This site on bacterial D-ribose pyranase presents an antibody with mixed chemistry: nonpolar side chains from strands and a helix lie among acidic and basic ones, and a nearby loop carries a lysine. Covering such a surface means taking water away from charged groups as well as greasy ones. The structures and binding effects described here are computed, so they are presumably sensible estimates, but none has been measured.

Target: MKKTTLLNQALSEVVAGMGHGDLLVIGDYGLPCPKGVRRIDLALRPGIPAFLDVVETILAELQVEAAVVARETAERNPAVQEGLTRLLGGVPVTTVSHEELKEISARAVALVRTGECTPYANVILRAGVTF

Starting antibody Fv: VH: EVQLVQSGAEVKKPGESLKISCKGSGYNLVYKTTGWVRQMPGKGLEWMGIILPIFDNIRYSPSFQGQVTISADKSITTAYLQWSSLKASDTAMYYCARVKATETGEYYDLWGQGTLVTVSS VL: DIVMTQTPLSSPVTLGQPASISCRSSQSLVGSSGYNQLSWLQQRPGQPPRLLIYEASKRFSGVPDRFSGSGAGTDFTLKISRVEAEDVGVYYCMQELEYPWTFGGGTKVEIK

Structure prediction before any mutation:
Amino acid sequence: MKKTTLLNQALSEVVAGMGHGDLLVIGDYGLPCPKGVRRIDLALRPGIPAFLDVVETILAELQVEAAVVARETAERNPAVQEGLTRLLGGVPVTTVSHEELKEISARAVALVRTGECTPYANVILRAGVTF
Amino acid sequence: EVQLVQSGAEVKKPGESLKISCKGSGYNLVYKTTGWVRQMPGKGLEWMGIILPIFDNIRYSPSFQGQVTISADKSITTAYLQWSSLKASDTAMYYCARVKATETGEYYDLWGQGTLVTVSS
Amino acid sequence: DIVMTQTPLSSPVTLGQPASISCRSSQSLVGSSGYNQLSWLQQRPGQPPRLLIYEASKRFSGVPDRFSGSGAGTDFTLKISRVEAEDVGVYYCMQELEYPWTFGGGTKVEIK
Repeated sequence: MKKTTLLNQALSEVVAGMGHGDLLVIGDYGLPCPKGVRRIDLALRPGIPAFLDVVETILAELQVEAAVVARETAERNPAVQEGLTRLLGGVPVTTVSHEELKEISARAVALVRTGECTPYANVILRAGVTF
Repeated sequence: EVQLVQSGAEVKKPGESLKISCKGSGYNLVYKTTGWVRQMPGKGLEWMGIILPIFDNIRYSPSFQGQVTISADKSITTAYLQWSSLKASDTAMYYCARVKATETGEYYDLWGQGTLVTVSS
Repeated sequence: DIVMTQTPLSSPVTLGQPASISCRSSQSLVGSSGYNQLSWLQQRPGQPPRLLIYEASKRFSGVPDRFSGSGAGTDFTLKISRVEAEDVGVYYCMQELEYPWTFGGGTKVEIK
């Protein structure tokens, strides 16, 4: 058995290949994937995997220096917003509109689609340095 | 009204530095990709590069890499194009333009009015 | 780099008559999404460019329906069904498939 929490091969490859400043998007089932961005589709069925479970798993493997969330998340999905705040800890977070989040996502190396069916469950993670 | 407002025309001598600006009005330029395009007198359009200011994510055309600096000031929602030492061949009209990015493609959906740069001895 | 070739270089047109502009790319412009990454821009005399058509055939908001785009892969066409005086200017095709983004050489539409 692998000893790490991140078992998905495609996601492990992306995380291992990310350099300082690279962007990773994690989103709900409905988040559009911009042209030219690699989609890593984890969606199995409605609610599985949950957005926050995927975020937590990725944060265990990826050093994150900044994050971007939509202001609609706090307004329309406060449970997800609370979970994101807890998981990100002291990581600086920029809040933008959902439309702005989608524009920024066009520069990501990958977009991870979860099975999350609640609205505005999305985050952009900026990779930091481990040292 | 949503628009890109560029700084005014410039008359310069070879060897001088220059920084021209492109300010987003009616939207926040910090969260959108902005490109720069050159048009030499009587010529077509040339892509110079793009910037996404929130993370200083910049890409240059190989033809302009090392020739200009693309930057932004996030606090005043302004993008810049800069030369450290102008040449007569830099005489041109310079446009900034906003990228619209969707799941099916990207395109320039908004253009600035242009900044004429004249470099002559 | 993707080379974009426009024809004709100049298109003199009688008012009210159609105009047709061709653009050819050195490689297919079909992106991973299945959509053609091709735009048409208009530059009126003394003005900045403006977007007319994106993704080969989609008319941008506020663009009159006399403008239409067609084509796929490497061959694209912009048509103006009935040329009006305000349509005088230079028209450019542009690819957004890969960096550096590149433009065609331009086609001048003028009233004869």

H: and L: mark the binder's heavy and light chains, and target residues have no prefix. Numbering runs sequentially along each chain. The starting Fv is the first working design, and each change is made on the best design so far.

After H:L52I, the binder is predicted to lose affinity relative to the working design. In CDR-H2, H:L52 rests against I104 and R107 of the target helix, whereas the isoleucine design cannot be placed reliably on the target. Moving the branch closer to the backbone may spoil the fit, even with size and hydrophobicity preserved. Leucine stays.

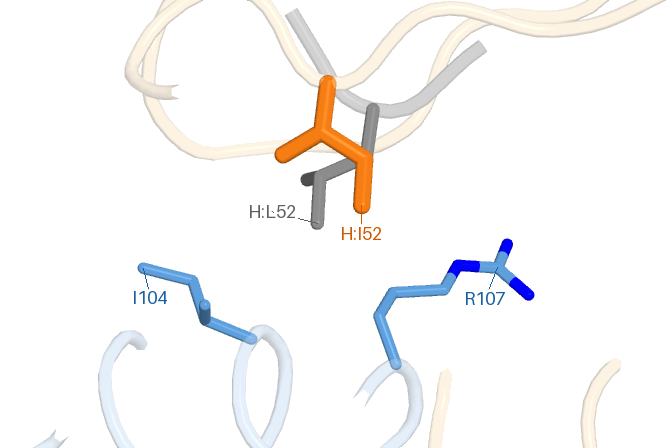
H:L52I beside I104 and R107, with the old side chain gray, the new one orange and target residues blue. Each close-up shows one of several predicted models, with close polar atoms joined by dashes; some don't hold up in repeat predictions, and the text doesn't count them.

For H:E106M, the call is weaker predicted binding. H:E106 in CDR-H3 forms a salt bridge with R107, and with methionine no dependable binding geometry emerges. A neutral side chain cannot balance the arginine's charge, which probably accounts for the loss. Glutamate is retained.

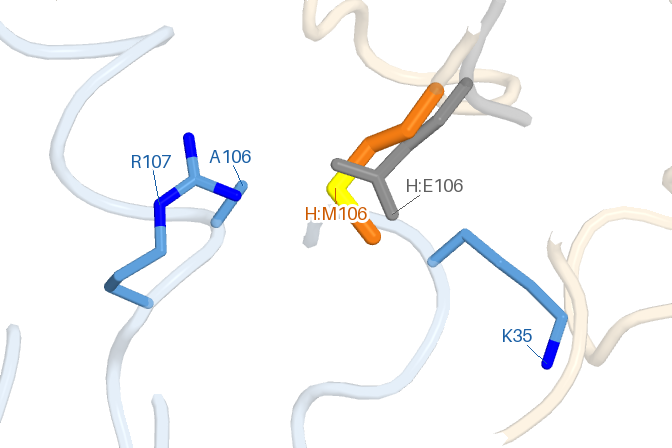
H:E106M with K35, A106 and R107.

Modelling H:T33M suggests poorer binding to the target. H:T33 in CDR-H1 lies against R107 and hydrogen-bonds to it. Methionine is longer and has no hydroxyl, and either difference could matter, but the resulting complex is too uncertain to tell. The change is dropped.

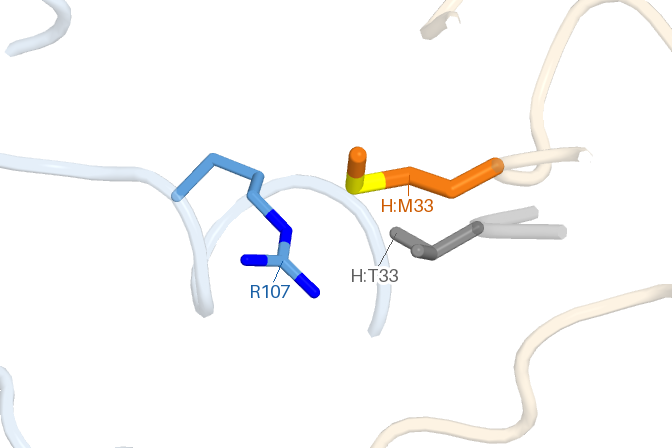
H:T33M next to R107.

After H:G105S, the binder is expected to show a large gain in affinity over the working design. Glycine and serine alike only graze K35 from this CDR-H3 position, so the visible differences lie elsewhere. H:E103 gains a backbone-to-backbone hydrogen bond with K35 and H:E106 gains a salt bridge to it, while the backbone hydrogen bond between L:L97 and K35 disappears. Serine is less flexible than glycine and may steady CDR-H3 in a shape that suits the target loop. This becomes the working design.

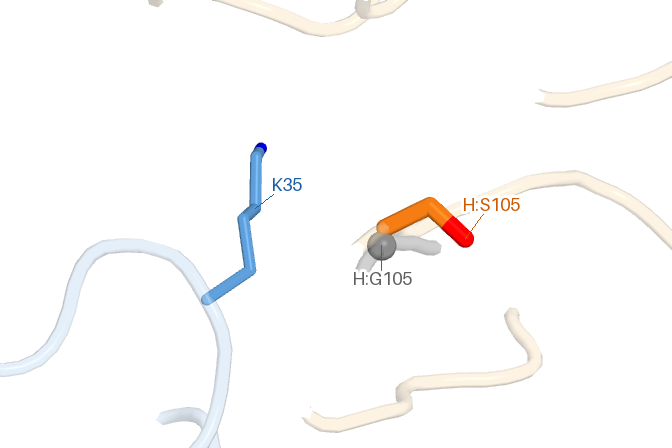
H:G105S near K35.

The call on H:K32D is worse predicted binding. In the working design, H:K32 of CDR-H1 leans on the target's E103 and forms a salt bridge with it. Aspartate makes no lasting contact, and the antibody sits differently on the target. Replacing an attractive charge with a repulsive one is the likely cause, and the change is not kept.

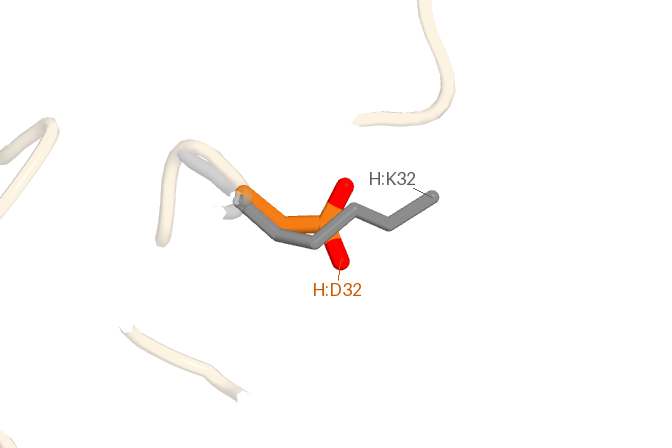
H:K32D, with the old binder laid onto the new pose.

Modelling H:T33L points to much poorer binding. H:T33 now only brushes R107, yet leucine leaves the complex without a trustworthy arrangement. Together with the methionine result, this suggests that the position needs a small or polar residue, perhaps to support the surrounding loops. Threonine stays.

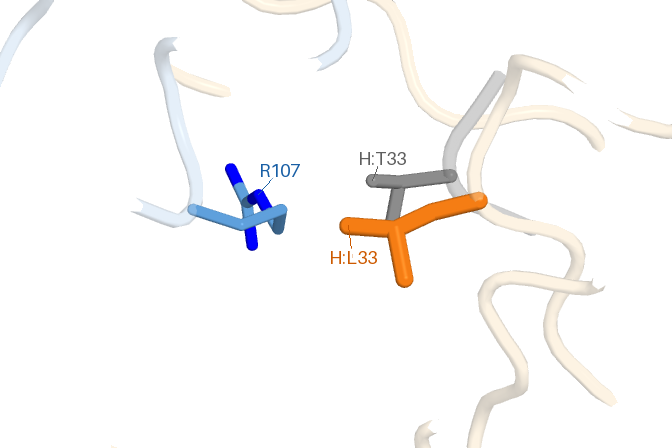
H:T33L next to R107.

After H:F55L, predicted affinity falls far below that of the working design. H:F55 in CDR-H2 nestles against the strand residues L23, V68 and R126, with a backbone hydrogen bond to R126. Leucine keeps that bond and still meets L23 and V68, but loses the packing against R126. Elsewhere, H:Y31 parts from I104 and H:T102 loses its backbone hydrogen bond with K35. The broad aromatic ring seems to help seat the wider interface, and it is retained.

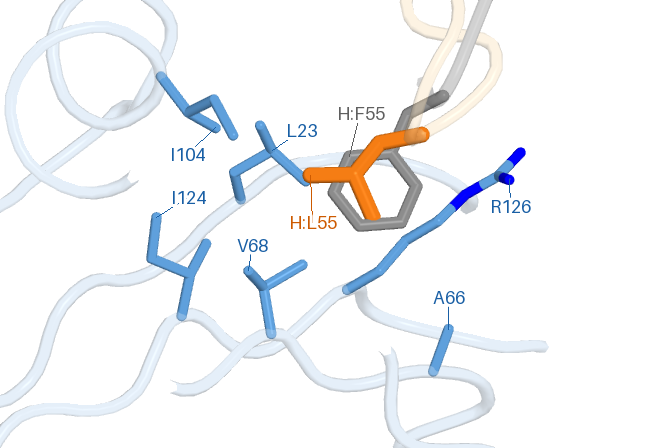
H:F55L among L23, A66, V68, I104, I124 and R126.

For H:F55Q, the computed verdict is far worse binding. The phenylalanine's contacts with L23, V68 and R126 give way to a complex with no reliable placement. A polar amide is presumably a poor match for this largely nonpolar patch, and the leucine result implies that hydrophobicity alone is not enough either. The working design is unchanged.

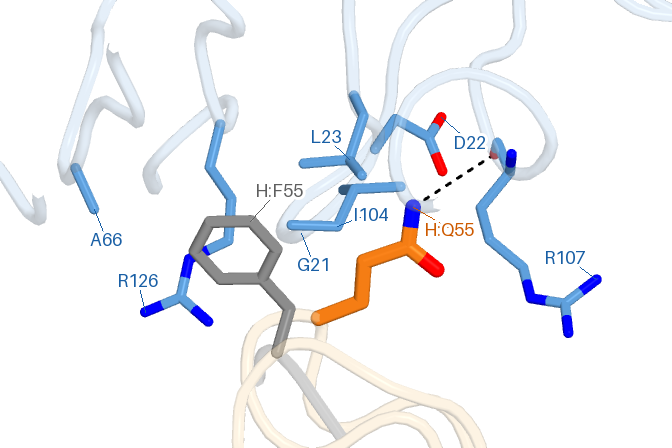
H:F55Q with nearby target residues, including L23, A66, I104, R107 and R126.

Modelling L:L97E suggests better binding to the target. This CDR-L3 position has only marginal contact with K35 before and after, so direct contacts do not explain the gain. Glutamate may offer longer-range attraction to the lysine, or tolerate solvent better than leucine. The change joins H:G105S in the working design.

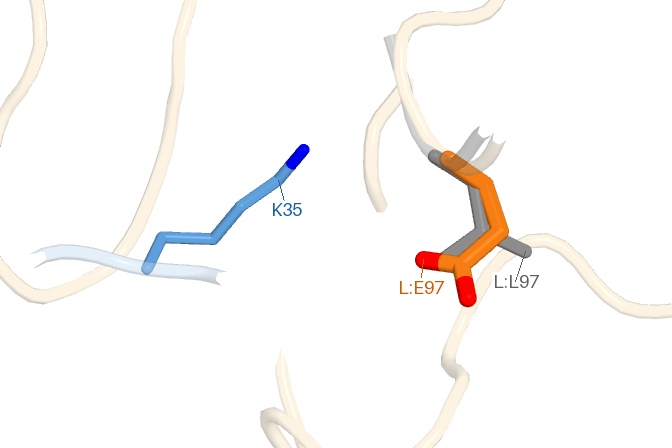
L:L97E near K35.

After L:S33E, the binder is expected to roughly match the working design in affinity. The CDR-L1 serine skims K35, and glutamate finds no steady partner on the target. Simply adding an acid in the lysine's neighbourhood appears to be insufficient. Serine stays.

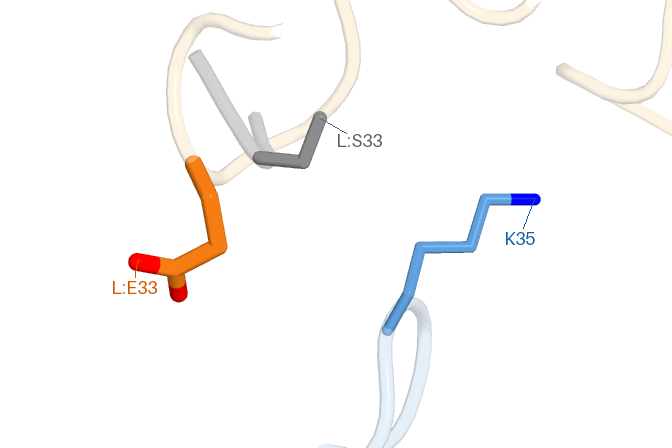
L:S33E near K35.

The call on H:K32R is better predicted binding. Arginine preserves both the packing and the salt bridge that lysine makes with the target's E103. In addition, H:Y31 picks up contact with T94, and H:A101 gains a backbone hydrogen bond to the target's E103. The broader guanidinium group may hold the charge pair in a geometry that lets these neighbours settle closer. The change is carried forward.

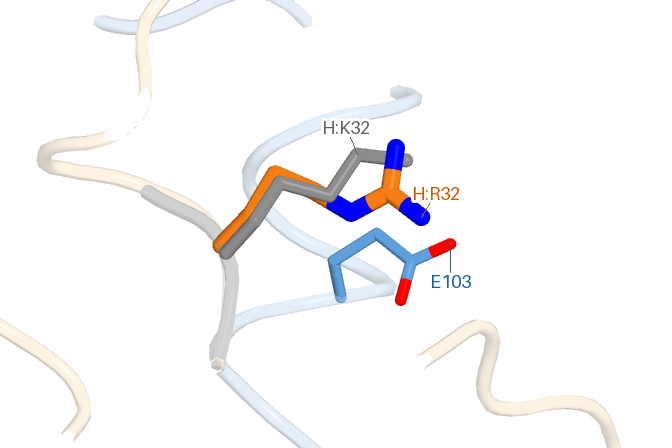
H:K32R beside the target's E103.

Modelling L:Q37N suggests essentially unchanged binding. Glutamine and asparagine both lie against K35 from CDR-L1, so this contact seems to tolerate an amide one carbon shorter. The working design keeps glutamine.

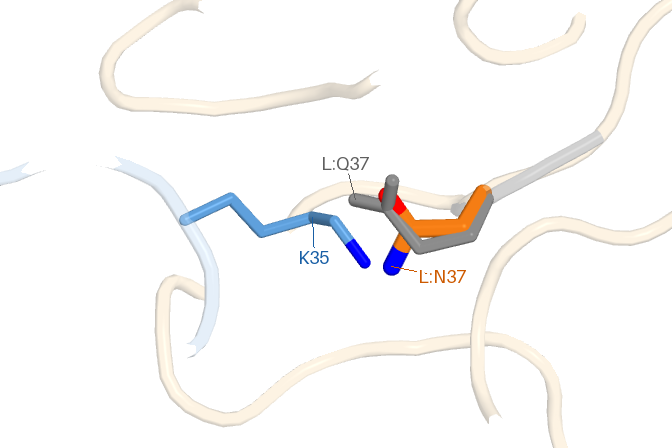
L:Q37N beside K35.

After H:K100E, the binder is predicted to lose affinity against the working design. H:K100 in CDR-H3 forms a salt bridge with the target's E103, and glutamate puts a negative charge close to that same acid. Lost attraction and added repulsion plausibly both contribute. Lysine stays.

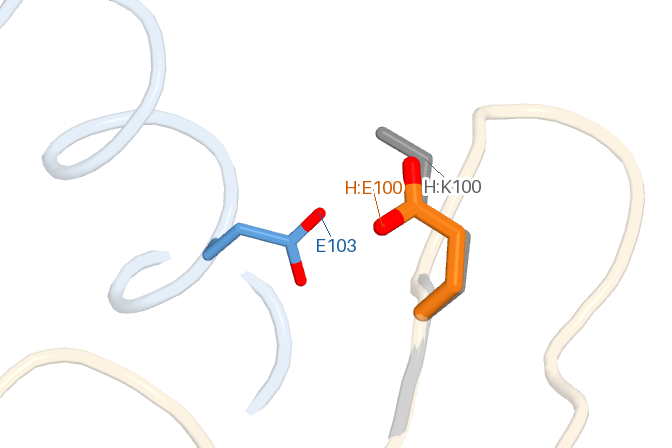
H:K100E beside the target's E103.

For H:K100P, the call is far weaker predicted binding. Proline scarcely reaches the target's E103, and a new hydrogen bond from H:T33 to R107 does not make up for the missing salt bridge. Because the drop is larger than with charge reversal, proline probably also constrains the CDR-H3 backbone unfavorably. The change is set aside.

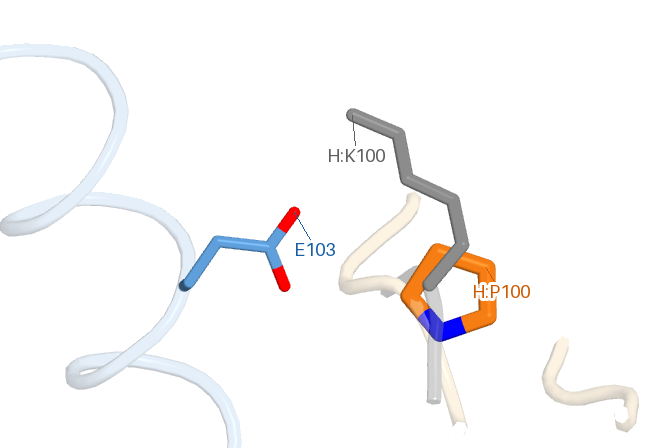
H:K100P beside the target's E103.

Modelling H:I54Y indicates poorer binding to the target. H:I54 in CDR-H2 sits against T94 and I104. Tyrosine keeps T94, hydrogen-bonds to it and reaches V68, but gives up I104, while H:F55 trades contact with A66 for I104. The larger ring may disturb its neighbour's fit at a cost the added hydrogen bond cannot repay. Isoleucine stays.

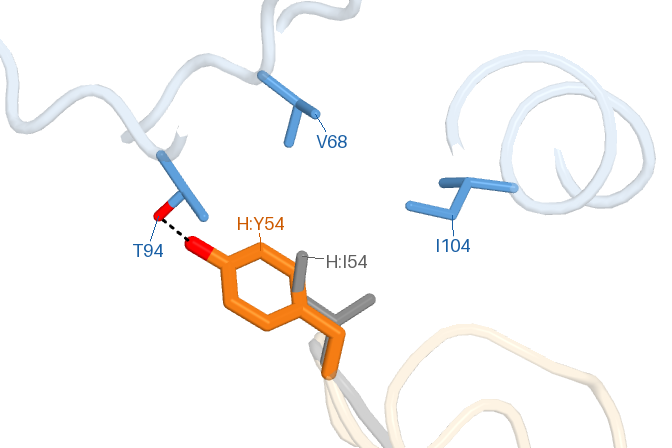
H:I54Y with V68, T94 and I104.

The best design overall carries H:G105S, L:L97E and H:K32R. It is predicted to bind far better than the start, and its interface is modelled with confidence.

Best design: VH: EVQLVQSGAEVKKPGESLKISCKGSGYNLVYRTTGWVRQMPGKGLEWMGIILPIFDNIRYSPSFQGQVTISADKSITTAYLQWSSLKASDTAMYYCARVKATETSEYYDLWGQGTLVTVSS VL: DIVMTQTPLSSPVTLGQPASISCRSSQSLVGSSGYNQLSWLQQRPGQPPRLLIYEASKRFSGVPDRFSGSGAGTDFTLKISRVEAEDVGVYYCMQEEEYPWTFGGGTKVEIK

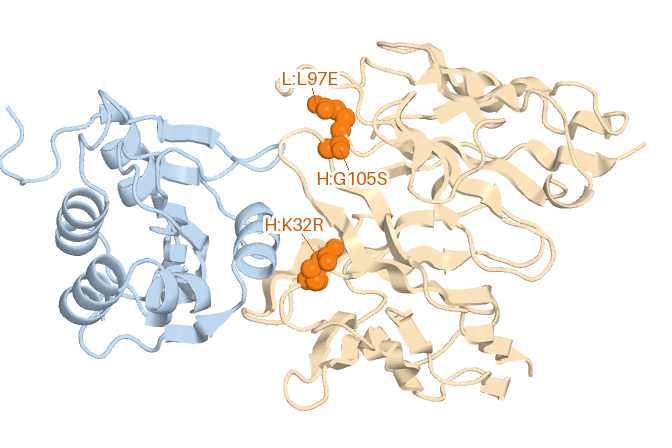
The whole final complex, with the target pale blue, the binder pale orange and the side chains that differ from the start as orange spheres.

The predictions favor a closely fitted nonpolar surface from the heavy chain. Aromatic H:F55 covers L23, A66, V68 and R126, while aliphatic H:L52 and H:I54 meet I104. H:Y31 also spans T94, V96, E100 and I104, although no design tests a replacement there.

Around that surface, they favor complementary charge: arginine at H:32 and lysine at H:100 for the target's E103, and glutamate at H:106 for K35 and R107. K35 also takes backbone hydrogen bonds from H:T102, H:E103 and L:E96. Near it, serine is preferred to glycine at H:105 and glutamate to leucine at L:97, despite little direct contact, while the changes tried at L:33 and L:37 make little difference.

The predictions argue against acids facing the target's E103, proline at H:100, loss of the charge at H:106 and larger nonpolar residues in place of H:T33. They also discourage reshaping the CDR-H2 side chains, where even exchanging leucine for isoleucine is expected to weaken binding.